The target is a phospholipase/carboxylesterase from Corynebacterium, possibly one domain of a larger protein. Its binding site is built mostly from loops and mixes aromatic, aliphatic and charged side chains.

Target sequence: MPAEVSQRTVNAAGRERTYTVSTPHDADEPLPVIIAFHGRGGTGESFLTGTGLDDAPAIVAAPDGVGGAWAPAPYADTTLKDETAFIEAIVADVKATFPAENSQVYLVGFSNGGGLATAAAAAHPDRYAGVATVAAAVRTDPAQFTTGEAIDYLNIHGTSDIRVPYDGELRGTSDRIYGADDVVAAFRKRNGDAGRVEHLAVDGMGHGWPAGSGADSVDVTEEILSFFGLSALP

The starting binder has 85 residues: MSYSPEMQRRAERLKAVLRRKGIDPDSELGRAILEEVFRLYEANNSGYGFSGDDDDSSSSLDSDESIYRQVRIALRLLLAKARAR

Predicted structure:
Amino acid sequence: MPAEVSQRTVNAAGRERTYTVSTPHDADEPLPVIIAFHGRGGTGESFLTGTGLDDAPAIVAAPDGVGGAWAPAPYADTTLKDETAFIEAIVADVKATFPAENSQVYLVGFSNGGGLATAAAAAHPDRYAGVATVAAAVRTDPAQFTTGEAIDYLNIHGTSDIRVPYDGELRGTSDRIYGADDVVAAFRKRNGDAGRVEHLAVDGMGHGWPAGSGADSVDVTEEILSFFGLSALP
Amino acid sequence: MSYSPEMQRRAERLKAVLRRKGIDPDSELGRAILEEVFRLYEANNSGYGFSGDDDDSSSSLDSDESIYRQVRIALRLLLAKARAR
């Protein structure tokens, strides 16, 4: 059953920003919220429909990055402060417009957007029930993630990813992308026994969002929804 | 395997990178790396409709930077396979 989809505009950090939002048809109770961040050069609309997150049993907001990009990447025209303000504006707009669950806001990010999702969740763990990332380009030093309130964290990353290497890399002289193992280890230290950390290091997976077709393929959307306790069928 | 002109150009660039690293492309190791790089390329051109929303950098898969990264990753994966035996 296709969800209802619309475009919305908010003002945040002195800028007009946009997001695409989907809601399940005929919802009769408050719903959790997912905020889903596309990769570099993407849009909220294409990400929402392309991933199938628009079929989730949730209100899913897929915002548009300025110039198709997210802080703290060196090519972004925004700051983490700007993106944090935007996320809060989205949450406020969703809660004013849709039947939203206050304690269940989840962050999801792909590639460039995975870096934002990770940093935002670590900085504001009291605001989010969990975060999941796919092929995340994490540019925040994992040492910054090792302390603070626990937050449920799922990291999905392909070992054959040649666009955002699983082990990380230094680009040029100062643009560090941190490896998946280091980011996961930091969240395990942060959470101790107080929160979940799950890590899917997927052998043979490249840079993408597979839908589970073919042998040994991963259904990334279903893995994320299952991790959040939001699988579509009861 | 049939090779398009594009694939042939990529293979020659890969071989040049191997030679610069001191690896004979016709050696057993060189052939293994080339084969692994083609698997990497295929793995990164499949999946869910993100060809225009594709990566964290603006580099094409055929740029020199990307080719060096592909060889590095291929070596890591071959080493991991050898250790698993």

All structures and outcomes here come from a predictive model, and real binding may differ. Each step is compared with the template, the best design so far. Residues are the binder's unless marked as the target's.

Q: What does D53V/D54W/R69Q/L77F do to the starting design?

A: It brings a large predicted loss. In the template, D53 hydrogen-bonds to target G39, while D54 and R69 form salt bridges with target R163 and E169. Removing those charges may matter, but the variant cannot be placed reliably, so its contacts offer no explanation.

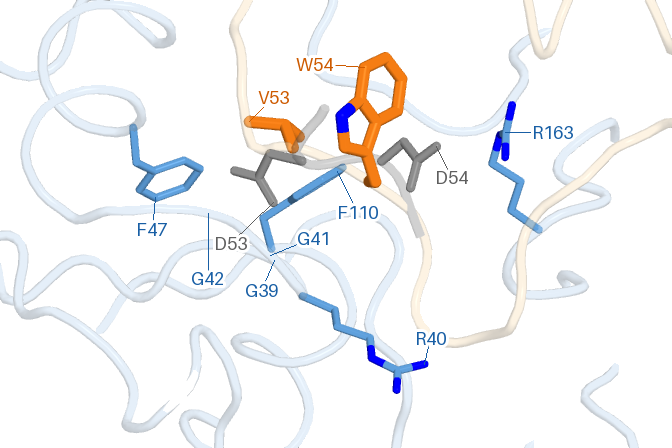
D53V/D54W near target G39, F110 and R163, with old side chains gray, new ones orange and target residues blue. The close-ups each come from a single predicted structure, whose polar contacts are dashed; only those that persist from model to model count as bonds in the text.

Q: How does Y48L/G52N fare?

A: It is inferior by the score. Loop residue Y48 hydrogen-bonds to the backbone of target G50 and rests against target W209 and A211. Leucine, lacking the ring and hydroxyl, keeps only W209, and N52 merely grazes the surface. The binder also shifts, breaking the salt bridges of D55 and R72.

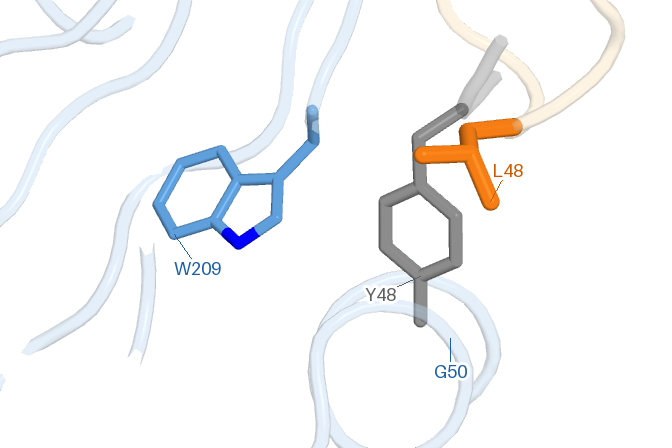
Y48L beside target G50 and W209, with the old binder laid onto the new pose.

Q: What about G49R/F50I/D53Q, all in that loop?

A: This is predicted to boost binding. Where glycine had no steady contact, R49 lies along target G50, T51, W209 and A211 and pairs its backbone with that of W209. I50 keeps most of phenylalanine's hydrophobic partners, target F47, F110 and W209, while Q53 gives up the bond to target G39. Y48 gains contact with target G206 and H207. A better-seated loop is the likely reason, and all three substitutions enter the template.

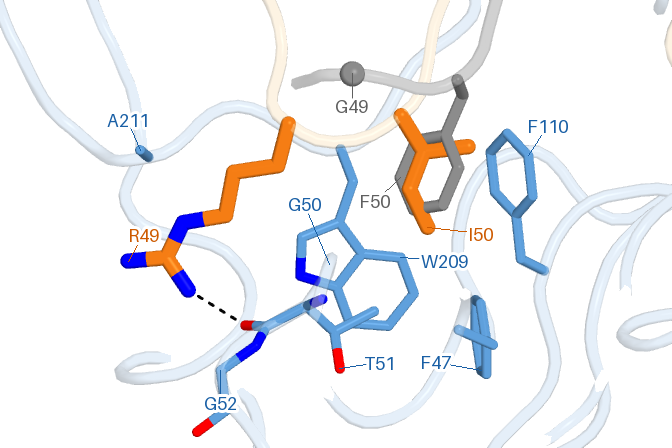
F50I and G49R among target F47, T51, F110, W209 and A211.

Q: Where does D56E/Q70E/R72E/I73L lead?

A: To a predicted loss. E56 preserves aspartate's salt bridges to target R139 and R171, and E70 still touches target I162. In helix 4, however, E72 forfeits arginine's bridges to target D167 and E169, and L73 loses target P165. Placing an acid beside those acidic residues is a plausible cost.

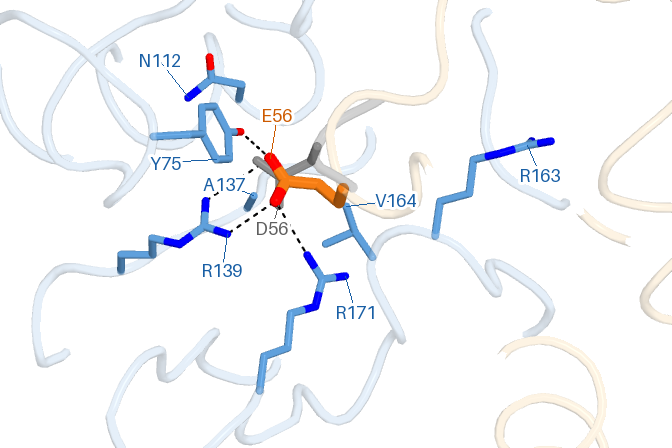
D56E near target Y75, R139 and R171.

Q: How does S51T/D55V/R69K compare?

A: It is predicted to diminish binding. Positions 51 and 55 have little contact before or after. K69 retains the salt bridge to target E169 but leaves target P165, while R72 loses its own bridge to E169 and D56 its packing against target Y75. These small disturbances may add up.

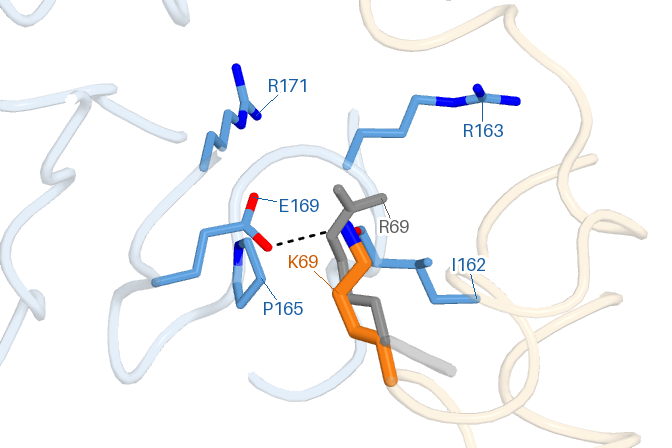
R69K near target I162, P165 and E169.

Q: What follows from A43E/R72L?

A: A large predicted loss. Leucine cannot reproduce R72's salt bridges to target D167 and E169 or its hydrogen bond to target G168. E43, in helix 2, only brushes target G204, and R69 loses its bond to target I162. This again suggests that the acidic patch suits arginine, though E43 may share the blame.

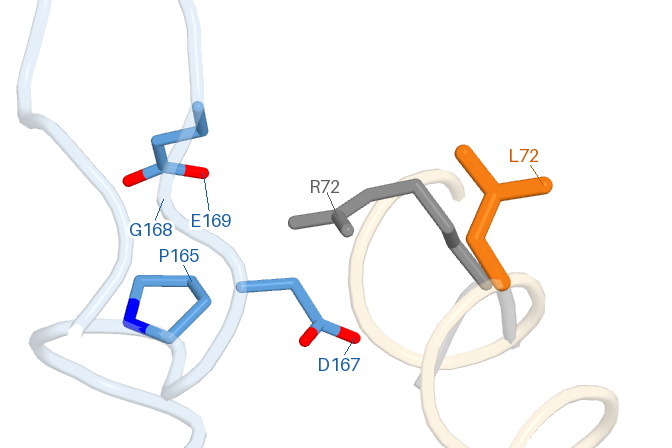
R72L beside target D167, G168 and E169.

Q: What is the effect of Y48Q/R69Q/Q70R/R72N?

A: The design is far inferior by the score. Y48 stretches along target residues 206 to 210, which glutamine scarcely reaches, and R49's backbone pairing with target W209 disappears. Q69 and N72 drop their salt bridges. R70 adds a hydrogen bond to target I162, apparently too little to offset damage to both loop and helix.

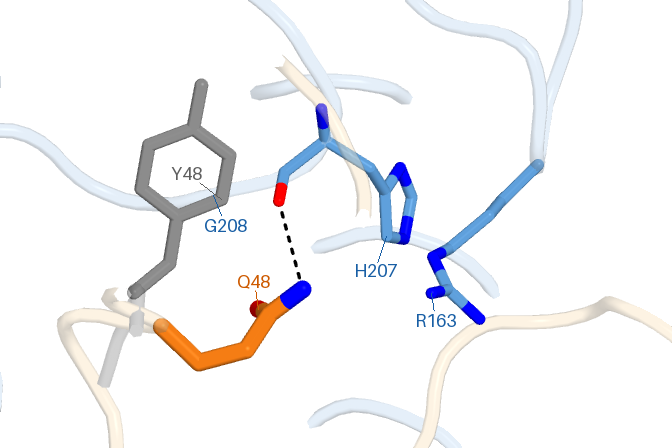
Y48Q near target R163, H207 and G208, with the old binder laid onto the new pose.

Q: And N44L/S58L/R72K/L77I?

A: The predicted loss is large, and the model finds no dependable placement. From helix 2, N44 hydrogen-bonds to the backbone of target S160, I162 and H207, which a leucine side chain cannot do. That makes it a suspect, alongside the replacement of R72, since S58 and L77 were only marginal contacts.

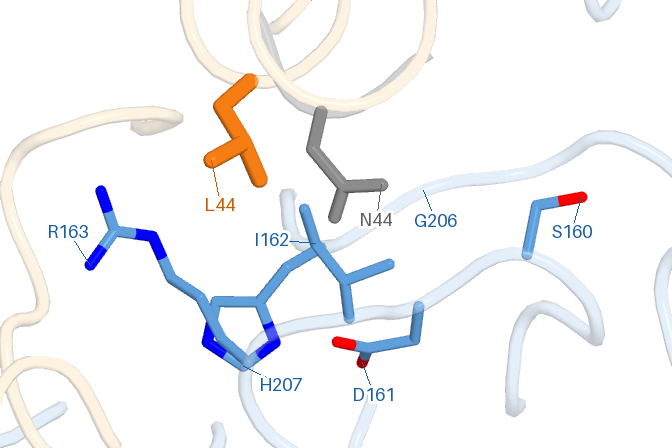
N44L near target S160, I162 and H207.

Q: What happens with S57T/R69S?

A: There is a predicted gain. S69 trades the salt bridge with target E169 for a hydrogen bond, and removes a positive charge from beside target R171. T57 forms a backbone hydrogen bond with target R40, and E65 reaches target G172. Relief of repulsion may help, but cannot be the whole story, because Q69 also removed the charge in designs that lost. Both substitutions are carried forward.

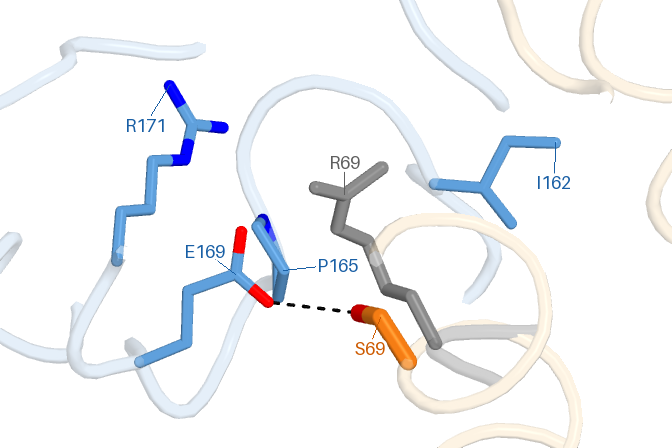
R69S near target E169 and R171.

Q: How does R49Q/D54N/D56S/S69L do?

A: It is predicted to diminish binding sharply. Q49 loses arginine's hold on target G50, T51, W209 and A211, and Y48 loosens too. N54 gives up its bonds to target R40 and H207, and L69 swaps a hydrogen bond for contact with target P165. S56 leaves the pocket formed by target Y75, R139 and R171, although D55 partly fills in. The loop's grip seems broadly weakened.

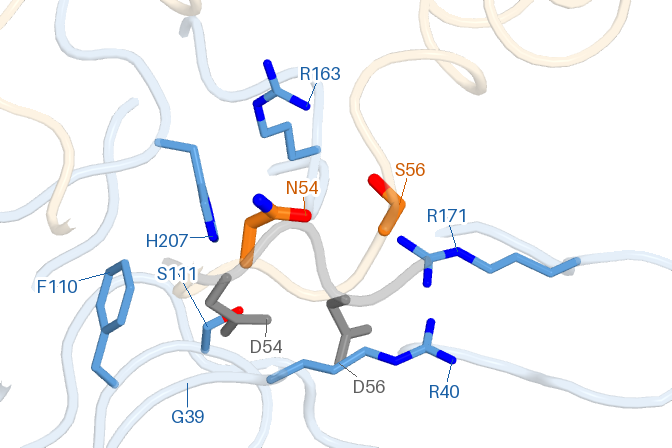
D56S and D54N near target R40, R163, R171 and H207.

Q: What comes of A43S/N44E/D54M?

A: A steep predicted loss. E44 gains a salt bridge to target R163 but abandons asparagine's bonds to the target backbone, and S43 loses the backbone bond to target G206. M54 only leans on target R40. The new charge pair probably cannot replace the precise hydrogen bonds that seat helix 2.

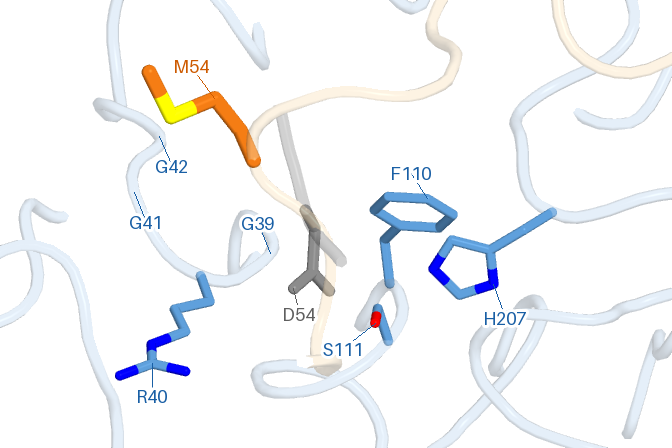
D54M near target G39, R40, F110 and H207.

Q: What does S2N/D56I/S60E/I73T do?

A: It is superior by the score. I56 gives up aspartate's salt bridges and lies against target R163 and R171, while D55 now occupies the pocket, bonding to target Y75, R139 and R171. The pocket thus keeps an acid, and Q53 gains a hydrogen bond to target G39. T73 makes less contact than isoleucine, and positions 2 and 60 make none. The rearranged loop may explain the gain, and this becomes the template.

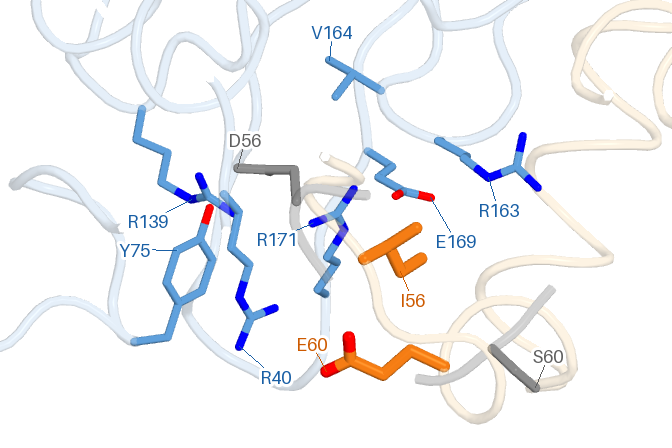
D56I and S60E with target Y75, R139, R163 and R171.

Q: How does Y41V/D54S/R76K compare?

A: It gives a predicted loss. V41 nearly lets go of target I162. K76 keeps the salt bridge to target D167 but loses arginine's contacts with target T159 and Y166. S54 exchanges a bridge to target R163 for hydrogen bonds with target R40, S111, N112 and H207. Any of these could contribute.

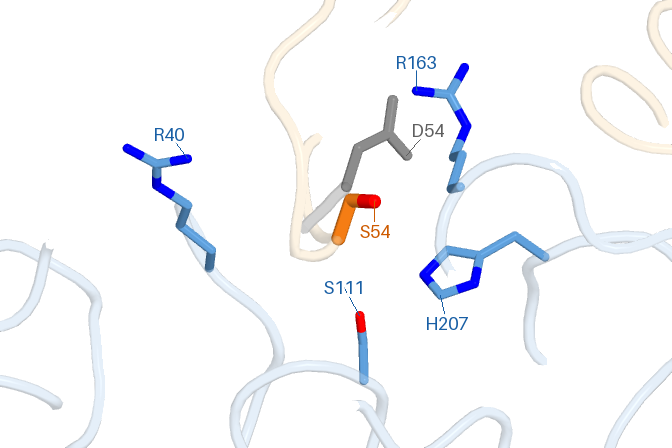
D54S near target R40, S111, R163 and H207.

Q: What about A43I/Y68K?

A: The score is essentially unchanged, so the template stays. The larger I43 settles against target S160, as does L77, but G47 loses its backbone bond to target A211. Position 68 has no steady contact either way. The small changes may simply cancel.

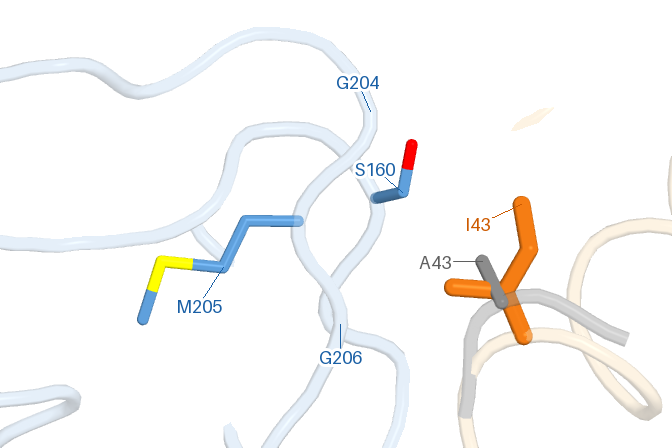
A43I beside target S160, G204 and G206.

Q: Where does A43H/N45D/D54E land?

A: It is inferior by the score. H43 adds a hydrogen bond to target G204, and E54 preserves the salt bridge to target R163. Yet D45 loses asparagine's hydrogen bond to R163, and N44's backbone loses its bond there too. Exact geometry around this arginine may count for more than added negative charge.

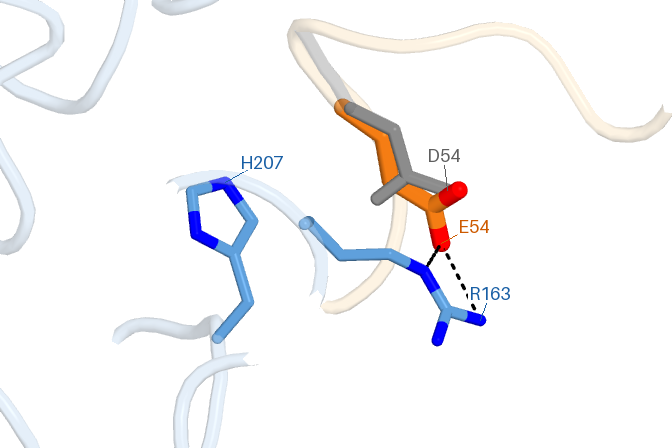
D54E beside target R163 and H207.

Q: What does A43I/S58E/Y68K yield?

A: No real predicted change. I43 and K68 behave as before, and E58, in helix 3, adds a salt bridge to target R163. Since the design is level with or without S58E, that bridge appears to be worth little here.

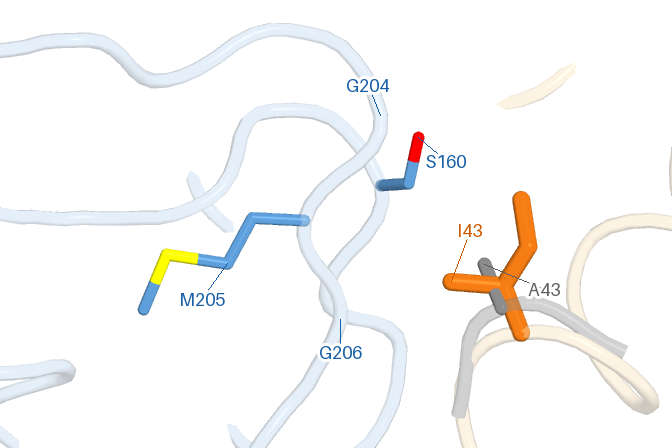
A43I near target S160, M205 and G206.

Q: How does L40S/R49I/Q53A fare?

A: It is predicted to diminish binding greatly. S40 surrenders most of leucine's contact with target S160 and I162. I49 touches target W209 but loses the backbone pairing, and A53 keeps target F110 while losing G39 and G42. Shortening these side chains probably loosens helix and loop together.

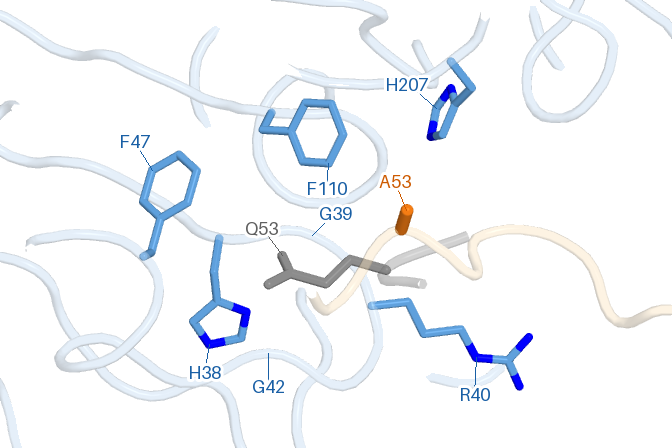
Q53A near target G39, G42 and F110.

Q: What is the result of D54S/S58E?

A: It is level by the score and is not adopted. S54 again trades the salt bridge for hydrogen bonds, while E58 pairs with target R163. This points toward Y41V or R76K as the cause of the earlier loss with S54, although E58 may be compensating here.

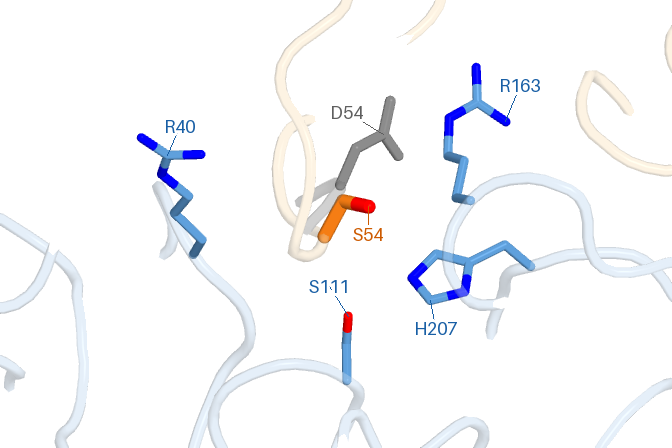
D54S among target R40, S111, R163 and H207.

The best design combines G49R/F50I/D53Q, S57T/R69S and S2N/D56I/S60E/I73T. It shows a large predicted gain over the start, with a confidently modelled interface.

Final sequence: MNYSPEMQRRAERLKAVLRRKGIDPDSELGRAILEEVFRLYEANNSGYRISGQDDITSSELDSDESIYSQVRTALRLLLAKARAR

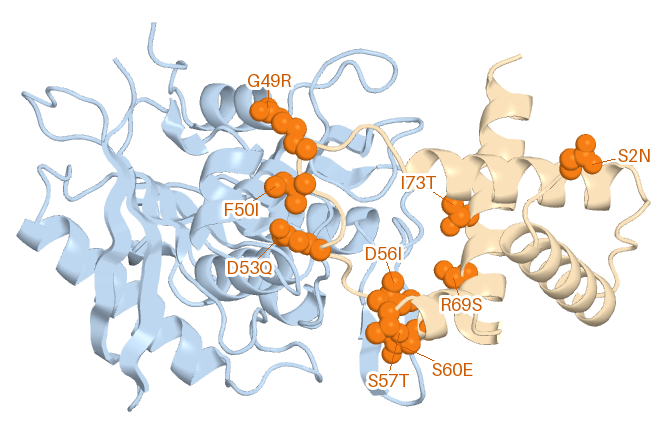
The whole final complex, with the target pale blue, the binder pale orange and side chains that differ from the start as orange spheres.

What does this target want? Substitutions always came in groups, so the preferences are inferred. The predictions favor a loop fitted closely around target W209, with an aromatic Y48, a long R49 and a hydrophobic I50 that also reaches target F47 and F110. They favor an acid in the pocket of target Y75, R139 and R171, supplied here by D55, with I56 alongside.

On helix 2, they favor bulky L40 and Y41 against target I162, N44 bonding to the target backbone, and N45 bonding to target R163. On helix 4, they favor a small, polar S69 beside target E169, and arginines at 72 and 76 facing the acidic stretch around target D167.

Positions 43, 54, 58 and 68 tolerate some change. The things to avoid are replacing N44, Y48 or R72, shortening R49, and giving up close packing or backbone hydrogen bonds for an extra salt bridge.